An arginine on one of the target's helices is the landmark of this site, with side chains from both antibody chains gathered around it. The target is an antibiotic biosynthesis monooxygenase (modular protein) from Burkholderiaceae, possibly just one domain of it, and the binder is an antibody Fv. All the structures and binding outcomes here come from computational prediction, and none has been measured.

Target sequence: MRGIVAKIKVKEGREAEFEVLANGLVTESRREAGCLSYDLWRSDEAREYVFIERYGDEAAAQAHVKSDHYRRIGRQMGALMDGVPTVFRLALLESDAGVATADQVHVSDGYNDSARAMLVARWLNHFGVDDARRLDLGTLGAIQQYVENGVPPPERAA

Starting antibody: VH: QVQLVQSGAEVKKPGASVKVSCKAFGYNFFYDYIHWVRQAPGQGLEWVGWIHLAYGTTKYAQKFQGRVTMTRDTSISTAYMELSRLRSDDTAVYYCAREAYPNYFWWLDVWGQGTMVTVSS VL: DIQMTQSPSSVSASVGDRVTIACRASQDISSYLNWYQQRPGKAPQLLIYAASKLQSGVPSRFSGSGSGTDFTLTINSLQPEDFATYYCQQDYTLSATFGGGTKLEIK

A model of the two together, with the target as the first chain:
């Protein structure tokens, strides 16, 4: 399991604008297959906010920071920041083996539609697997975004 | 270590097309944004565009819109840039570069060695 | 489209000198400004991100400052390996626009 803690100071007078963007990022991030939790906190310090994030594995954390919503919304949020955020990238200590399982992933419930199920099947075939649980959580998250946008896998040479 | 290795130099005639490859080593680049940046002899750096390797989505500089196509094959960890209707002023070194993502700020942290494309009769 | 203007286009300096290079954006880009060094025949390398943050392994004689539209790269006590071309690059939009470059020559 991987964790991210991001502490962000916001420019004076820009707090409400930041909160709107940051809550949008929370909403999109919680839809990621590998995101176990994603919460925005207001600190006791003025104009200070903290994201506390949990991911099933490293690939899920990478899929998050390389997602379209992180990159797009993150730039808008960054324009409102007072300085560069402090970010801690964490690995869970202790024997929590199997902390992230396929049952903790949102992706499986999101593939009920026939057209979406067909796209999921084409993506699984692209990766040479017959079951989404055989893929890392980051890859599943990317596939979910492809399917939601109607994007098929690249064609292979014959 | 992470490395981007590009295809070899190309010599083309005006009106032709060129396709440059960029292969990643040392990691699975499936989630990456790959940028293409060119540099004409004795000139500065000029951004061409980027591709998201997982989504296949692209953004091109306005100057290249309609002449450039960026693609990928994630099964062999390779990104491609194709430039069509070549002109002599397309003569340049073409670089691929990986976008880094820490802390809500982005930059190009790993660069390929460059591919020289020469357009001449 | 954001335009990035660097000045000067070239500068001659001696080992041990202090050099300042300017970069101006056509609009407010907050701190979304990166600096790259390119040695002859080599790909560019990141020096500074977020206007002022040194990349790992970059000597402390390099510093960046500015926000909004006006940015500065400063090299204190030039070393022989610092004679190269320097580029600013905006990262405020999803387009990676570069400045025209500043060639730093030994003299």
């Amino acid at each position: 399991m991987r964790g991210i803690v991001a502490k962000i100071k916001v420019k004076e007078g820009r707090e409400a604008e930041f909160e709107v963007l940051a809550n949008g990022l929370v909403t999109e991030s919680r839809r990621e297959a590998g995101c176990l939790s994603y919460d925005l906190w207001r600190s006791d310090e003025a104009r200070e906010y903290v994201f506390i994030e949990r991911y099933g594995d490293e690939a899920a954390a990478q899929a998050h920071v390389k997602s379209d919503h992180y990159r797009r919304i993150g730039r808008q949020m960054g324009a409102l920041m007072d300085g560069v955020p402090t970010v801690f990238r964490l690995a869970l200590l202790e024997s929590d083996a199997g902390v992230a399982t396929a049952d903790q992933v949102h992706v499986s419930d999101g593939y009920n539609d026939s057209a979406r199920a067909m796209l999921v099947a084409r993506w699984l075939n692209h990766f040479g697997v017959d079951d989404a649980r055989r893929l890392d959580l980051g890859t599943l998250g990317a596939i979910q975004q492809y399917v939601e946008n109607g994007v098929p896998p690249p064609e292979r040479a014959a | 270590q992470v490395q981007l290795v590009q295809s070899g130099a190309e010599v083309k005639k005006p009106g032709a097309s060129v396709k440059v490859s960029c292969k990643a080593f040392g990691y699975n680049f499936f989630y990456d944004y790959i940028h293409w940046v060119r540099q004409a002899p004795g000139q500065g750096l000029e951004w061409v565009g980027w591709i998201h390797l997982a989504y296949g989505t692209t953004k091109y500089a306005q100057k290249f819109q309609g002449r450039v196509t960026m693609t990928r094959d994630t099964s062999i960890s390779t990104a491609y840039m194709e430039l069509s209707r070549l002109r002599s002023d397309d003569t340049a070194v073409y670089y691929c570069a990986r976008e880094a993502y820490p802390n809500y700020f982005w930059w190009l942290d790993v660069w390929g060695q460059g591919t020289m494309v020469t357009v001449s009769s | 489209d954001i335009q990035m203007t660097q000045s000067p286009s070239s500068v001659s300096a001696s080992v041990g000198d202090r050099v300042t290079i300017a970069c101006r954006a056509s609009q407010d880009i907050s701190s979304y400004l990166n600096w790259y060094q390119q040695r002859p025949g080599k790909a560019p390398q990141l020096l500074i991100y977020a206007a002022s943050k040194l990349q790992s392994g970059v000597p402390s004689r390099f510093s960046g400052s500015g926000s909004g539209t006006d940015f500065t790269l400063t090299i204190n006590s030039l070393q022989p390996e610092d004679f190269a071309t320097y580029y600013c690059q905006q990262d405020y939009t999803l387009s990676a626009t570069f400045g025209g470059g500043t060639k730093l020559e030994i003299k």

H: and L: mark the antibody's heavy and light chains, and residues without a prefix belong to the target. Numbering runs sequentially along each chain, with no antibody scheme applied.

In the starting model, that arginine, R71, pairs with H:E99, while R75 pairs with L:D91 one helical turn away. H:Y104 in CDR-H3 lies among I8, Y70, G74, M77, M81 and P85. Each candidate is made from, and compared with, the parent sequence, meaning the best design up to that point.

## Candidate 1: H:N103G

H:N103G gives a large predicted loss. The asparagine, in CDR-H3, rests against V87 on a target strand, and with glycine in its place the model cannot dock the antibody reliably. Glycine removes the side chain and lets the backbone adopt many more conformations, so lost packing and a looser loop are both plausible causes. The asparagine stays.

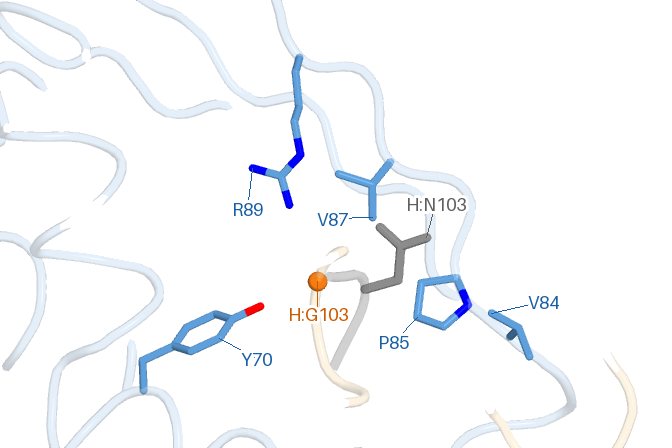
H:N103G near Y70, V84, P85, V87 and R89, with the old side chain in gray, the new residue in orange and target residues in blue. These views use one predicted model apiece and draw its polar contacts as dashes; only those that persist from model to model count as bonds in the text.

## Candidate 2: H:P102K

With H:P102K, one position earlier in the loop, the antibody ranks higher. The proline only grazes R89, and the lysine has no consistent partner. The changes come around it: H:Y101 trades its contact with K66 for packing and a hydrogen bond with Y70, H:Y33 reaches K66, and H:F105 leaves V84 and P85. Lifting proline's backbone constraint may let the loop settle differently. H:P102K joins the parent sequence.

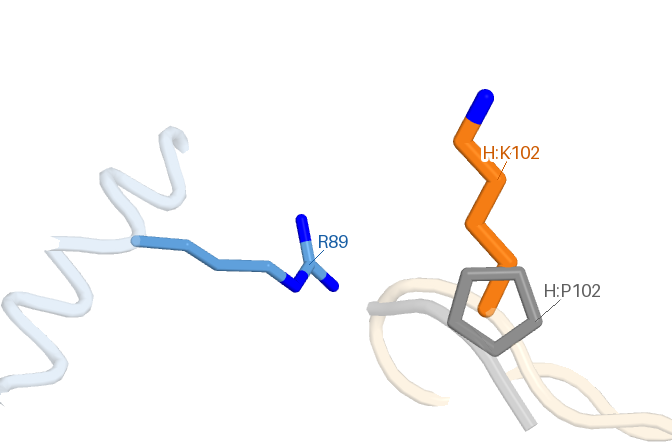
H:P102K shown with target R89.

## Candidate 3: H:F30V

H:F30V scores about level with the parent sequence. This CDR-H1 phenylalanine touches F127, A142 and Y146 in the starting model, but it has no persistent contact in the current parent, and neither does valine. Shrinking it therefore seems to give up little. The mutation is not carried forward.

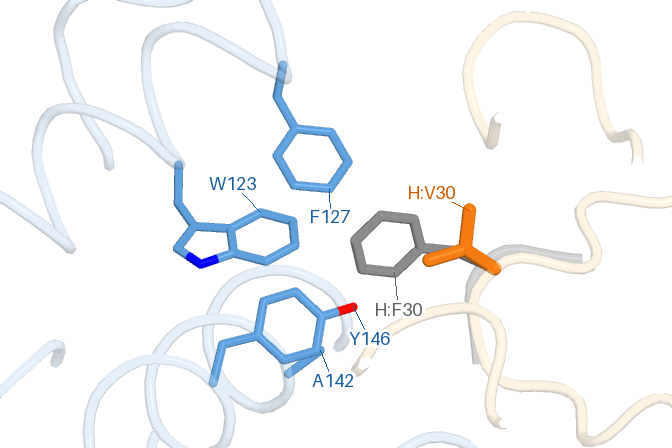
H:F30V shown with target W123, F127, A142 and Y146.

## Candidate 4: H:H52F

Predicted affinity is higher with H:H52F in CDR-H2. Histidine hydrogen-bonds to the backbone of K66, whereas phenylalanine lies against K66 and L137. The pose shifts, and the salt bridge between H:D32 and K66 disappears. A nonpolar ring suits leucine and the hydrocarbon stem of lysine, though the gain could also come from the new seating of the antibody. The parent sequence takes on H:H52F.

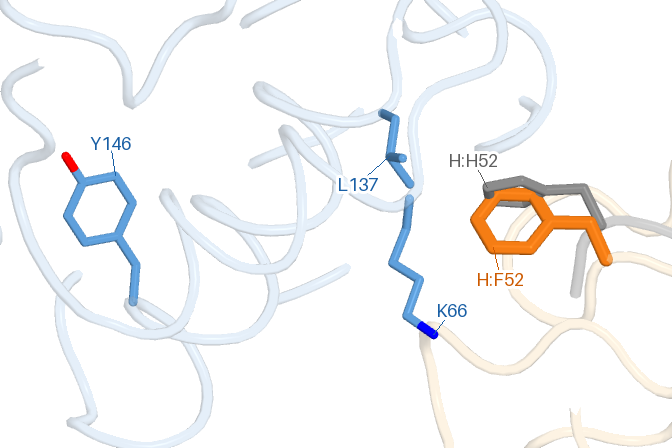
H:H52F with target K66, L137 and Y146.

## Candidate 5: L:Y92D

L:Y92D makes the antibody far less likely to bind, by the model. The CDR-L3 tyrosine leans on A79, and the aspartate variant has no dependable placement on the target. A short, charged side chain is probably a poor substitute for a ring beside alanine, since it covers less surface and is costly to take out of water. Tyrosine is retained.

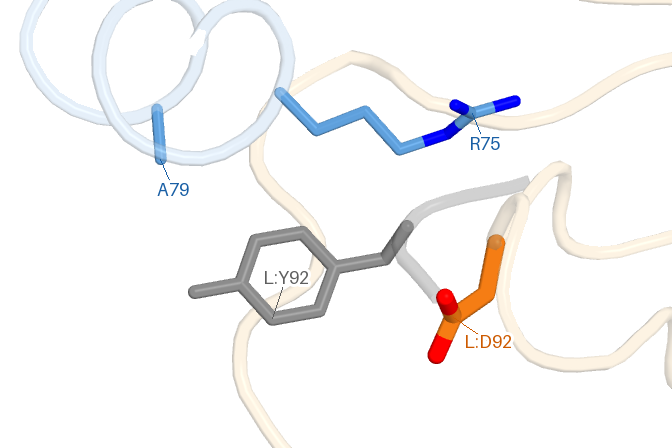
L:Y92D laid onto the parent's pose, near target R75 and A79.

## Candidate 6: H:W50Y and H:F52Y

Together, H:W50Y and H:F52Y leave the ranking essentially unchanged. In CDR-H2, the tryptophan's packing against R71 becomes a tyrosine hydrogen bond to the same residue. H:Y52 still meets K66 but no longer L137, and L:Y92 loses touch with A79. The new bond may offset the lost packing, but the two mutations cannot be judged separately. Neither is kept.

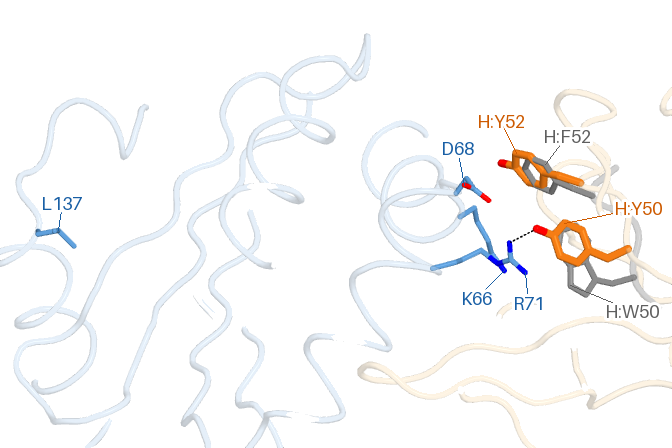
H:W50Y and H:F52Y with target K66, D68, R71 and L137.

## Candidate 7: L:S30D

L:S30D scores far below the parent sequence. The CDR-L1 serine sits against A79, and aspartate keeps that contact while adding a salt bridge to K11. The pose moves, however: L:Y32 gains a hydrogen bond to the R75 backbone, while H:N103 comes off V87 and L:Y92 comes off A79. The new charge pair may be bought at the price of a better overall fit. Serine remains.

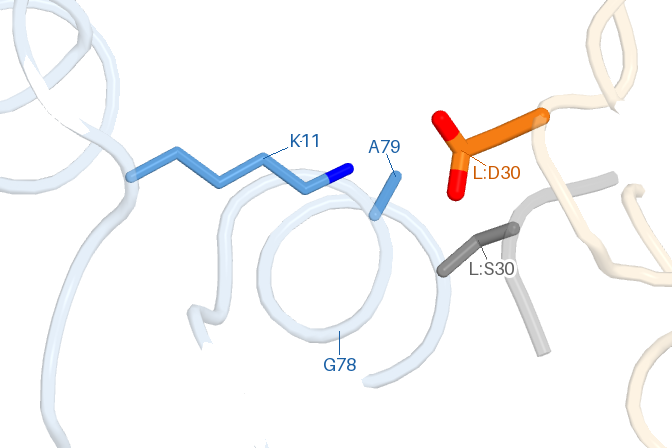
L:S30D beside target K11, G78 and A79.

## Candidate 8: L:S30T

At the same position, L:S30T ranks lower than the parent sequence. Serine and threonine both touch A79, so the contacts do not explain the drop. Taken with the aspartate result, it suggests that there is little room for anything larger than serine, which again stays.

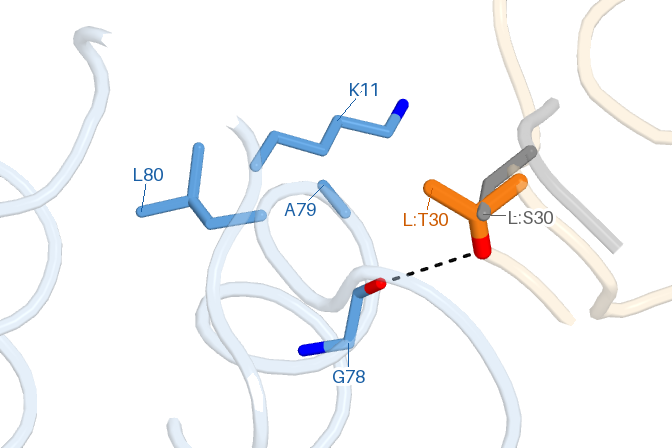
L:S30T beside target K11, G78, A79 and L80.

## Candidate 9: H:Y101E and L:Y92F

Pairing H:Y101E with L:Y92F brings a predicted gain. In CDR-H3, glutamate preserves the packing and hydrogen bond with Y70 but gives up V65, and H:Y104 gains a backbone hydrogen bond to Y70. In CDR-L3, phenylalanine covers A79 as tyrosine does, so that contact needs no hydroxyl.

A carboxylate is a good acceptor for a tyrosine hydroxyl and may also suit this arginine-rich surface. Still, neither mutation is tested alone, so the credit belongs to the pair. Both enter the parent sequence.

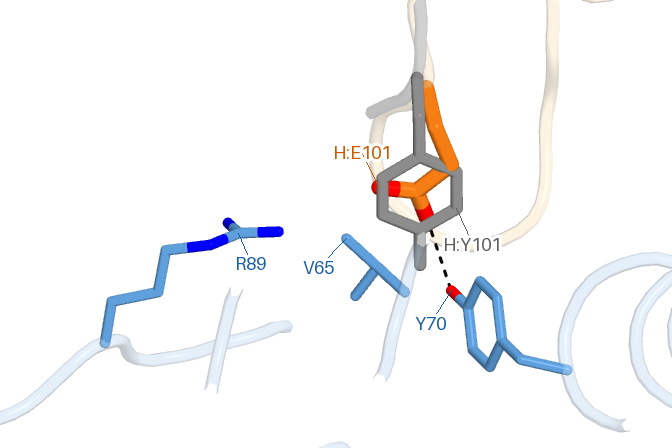
H:Y101E with target V65, Y70 and R89.

## Candidate 10: H:Y55K

Predicted affinity hardly moves with H:Y55K. Although this CDR-H2 tyrosine meets Y146 in the starting model, it has no lasting hold on the target in the current parent, and lysine finds none either. A position away from the interface can plausibly absorb a new charge. The parent sequence is unchanged.

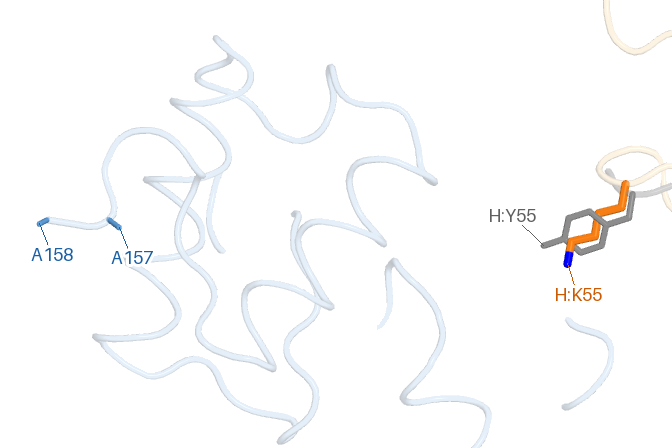
H:Y55K shown with target A157 and A158.

## Candidate 11: H:Y33S

H:Y33S ranks far lower. This CDR-H1 tyrosine spans K66 and R71, lying against both and hydrogen-bonding to the K66 backbone. With serine, the model finds no convincing binding arrangement. Serine also carries a hydroxyl, but it presumably lacks the reach to place it there, and it has no ring to lay against the long basic side chains. Tyrosine is kept.

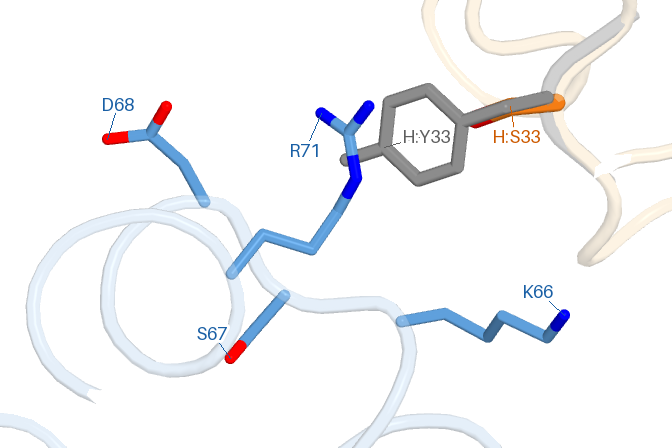
H:Y33S laid onto the parent's pose, with target K66, S67, D68 and R71.

## Candidate 12: H:E99A

A large predicted loss follows H:E99A. The glutamate, at the base of CDR-H3, forms the salt bridge with R71, and the alanine variant cannot be placed with any certainty. Since aromatic and aliphatic side chains surround R71, a likely reading is that enclosing its positive charge requires a negative partner. The glutamate stays.

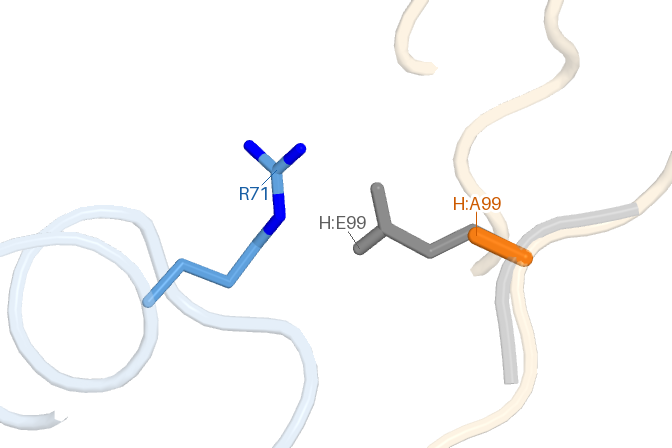
H:E99A laid onto the parent's pose, next to target R71.

## Candidate 13: H:W106Q

By the model, H:W106Q leaves the antibody much less likely to bind. The CDR-H3 tryptophan covers Y70, R71, G74 and R75, whereas glutamine offers only a hydrogen bond to R75. Elsewhere, H:Y33 gains a hydrogen bond to R71, L:Y32 gains another to the G74 backbone, and H:E101 reaches V65. Meanwhile H:Y104 loses G74 and L:S30 loses A79.

Glycine leaves an open patch on a helix that a broad, flat ring can fill, and the added polar contacts apparently cannot replace that fit. Tryptophan is retained.

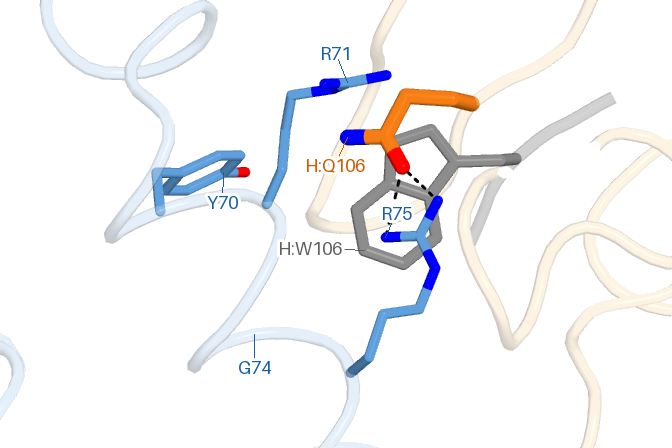
H:W106Q against target Y70, R71, G74 and R75.

## Candidate 14: H:F52N

H:F52N scores on a par with the parent sequence. Phenylalanine rests on K66, which asparagine only brushes, but the salt bridge from H:D32 to K66 returns. Packing and charge pairing may be alternative ways of holding this lysine, so a ring does not appear essential here. With no clear gain, the parent keeps phenylalanine.

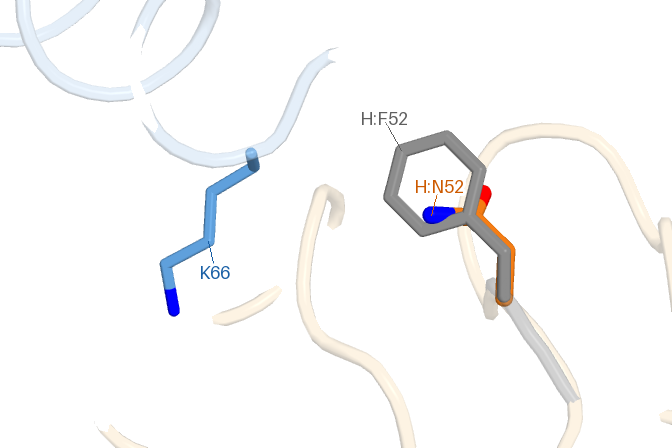
H:F52N near target K66, with the parent laid onto the new pose.

## Candidate 15: L:L94Y

With L:L94Y in CDR-L3, predicted affinity is lower. Leucine sits against R71 and R75. Tyrosine keeps both, extends onto R72, and hydrogen-bonds to D68 and the R72 backbone. These added contacts do not account for a loss, though crowding or the cost of stripping water from polar groups could contribute. Leucine remains.

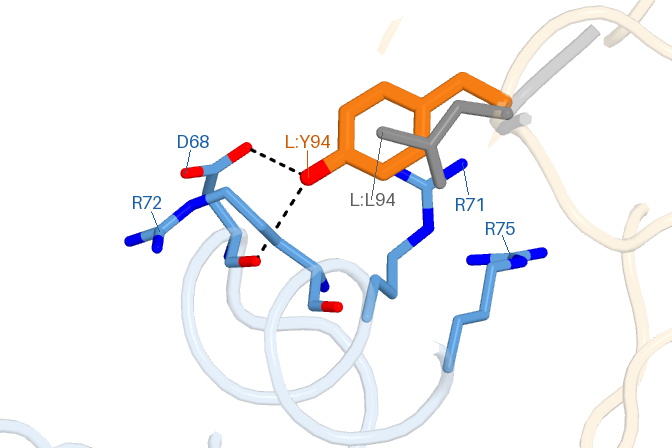
L:L94Y among target D68, R71, R72 and R75.

## Candidate 16: H:N103M

H:N103M ranks about the same as the parent sequence. In this parent, asparagine touches V87 and hydrogen-bonds to R89, while methionine lies across V84 and V87. New hydrogen bonds link the H:A54 backbone to Y146 and L:Y32 to the G74 backbone, but H:Y104 loses its bond to Y70 and its contact with G74. The exchanges seem to cancel, and the mutation is not adopted. Set beside the glycine result, this suggests that having a side chain here matters more than its polarity.

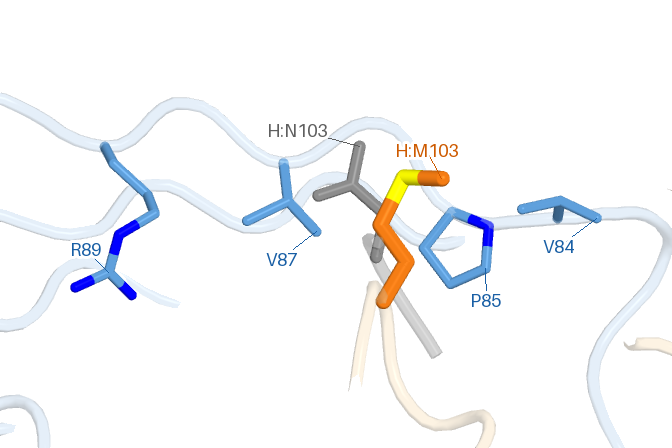
H:N103M with target V84, P85, V87 and R89.

The best design overall is candidate 9, which carries H:H52F, H:Y101E, H:P102K and L:Y92F. It scores far above the starting antibody, and its interface is modelled with confidence.

Final sequence: VH: QVQLVQSGAEVKKPGASVKVSCKAFGYNFFYDYIHWVRQAPGQGLEWVGWIFLAYGTTKYAQKFQGRVTMTRDTSISTAYMELSRLRSDDTAVYYCAREAEKNYFWWLDVWGQGTMVTVSS VL: DIQMTQSPSSVSASVGDRVTIACRASQDISSYLNWYQQRPGKAPQLLIYAASKLQSGVPSRFSGSGSGTDFTLTINSLQPEDFATYYCQQDFTLSATFGGGTKLEIK

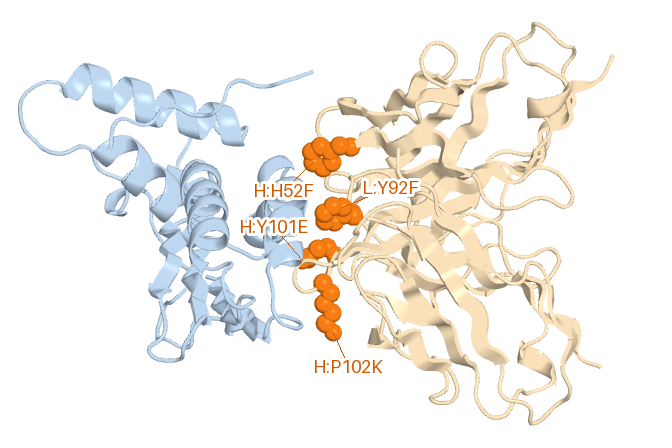
The whole final complex, with the target in pale blue, the antibody in pale orange and the side chains that differ from the start as orange spheres.

For this target, the predictions favor a binder that covers the stretch from K66 to A79 with aromatic rings and answers its arginines with acids. The clearest needs are a tyrosine at H:33 spanning K66 and R71, a glutamate at H:99 paired with R71, and a tryptophan at H:106 over G74. H:Y104 in its largely nonpolar patch and L:D91 opposite R75 also look central, although neither is mutated here.

Around that core, the model prefers lysine to proline at H:102, phenylalanine to histidine at H:52 (where asparagine does about as well as phenylalanine), and glutamate at H:101 together with phenylalanine at L:92. It favors a small serine at L:30, leucine at L:94, and asparagine or methionine at H:103 against V87. H:30 and H:55 tolerate the substitutions tried.

The predictions argue against trimming the core side chains, putting glycine at H:103, or placing aspartate beside A79 at L:30 or L:92. They also give no reason to add a hydrogen bond or salt bridge at the expense of the aromatic fit along this helix.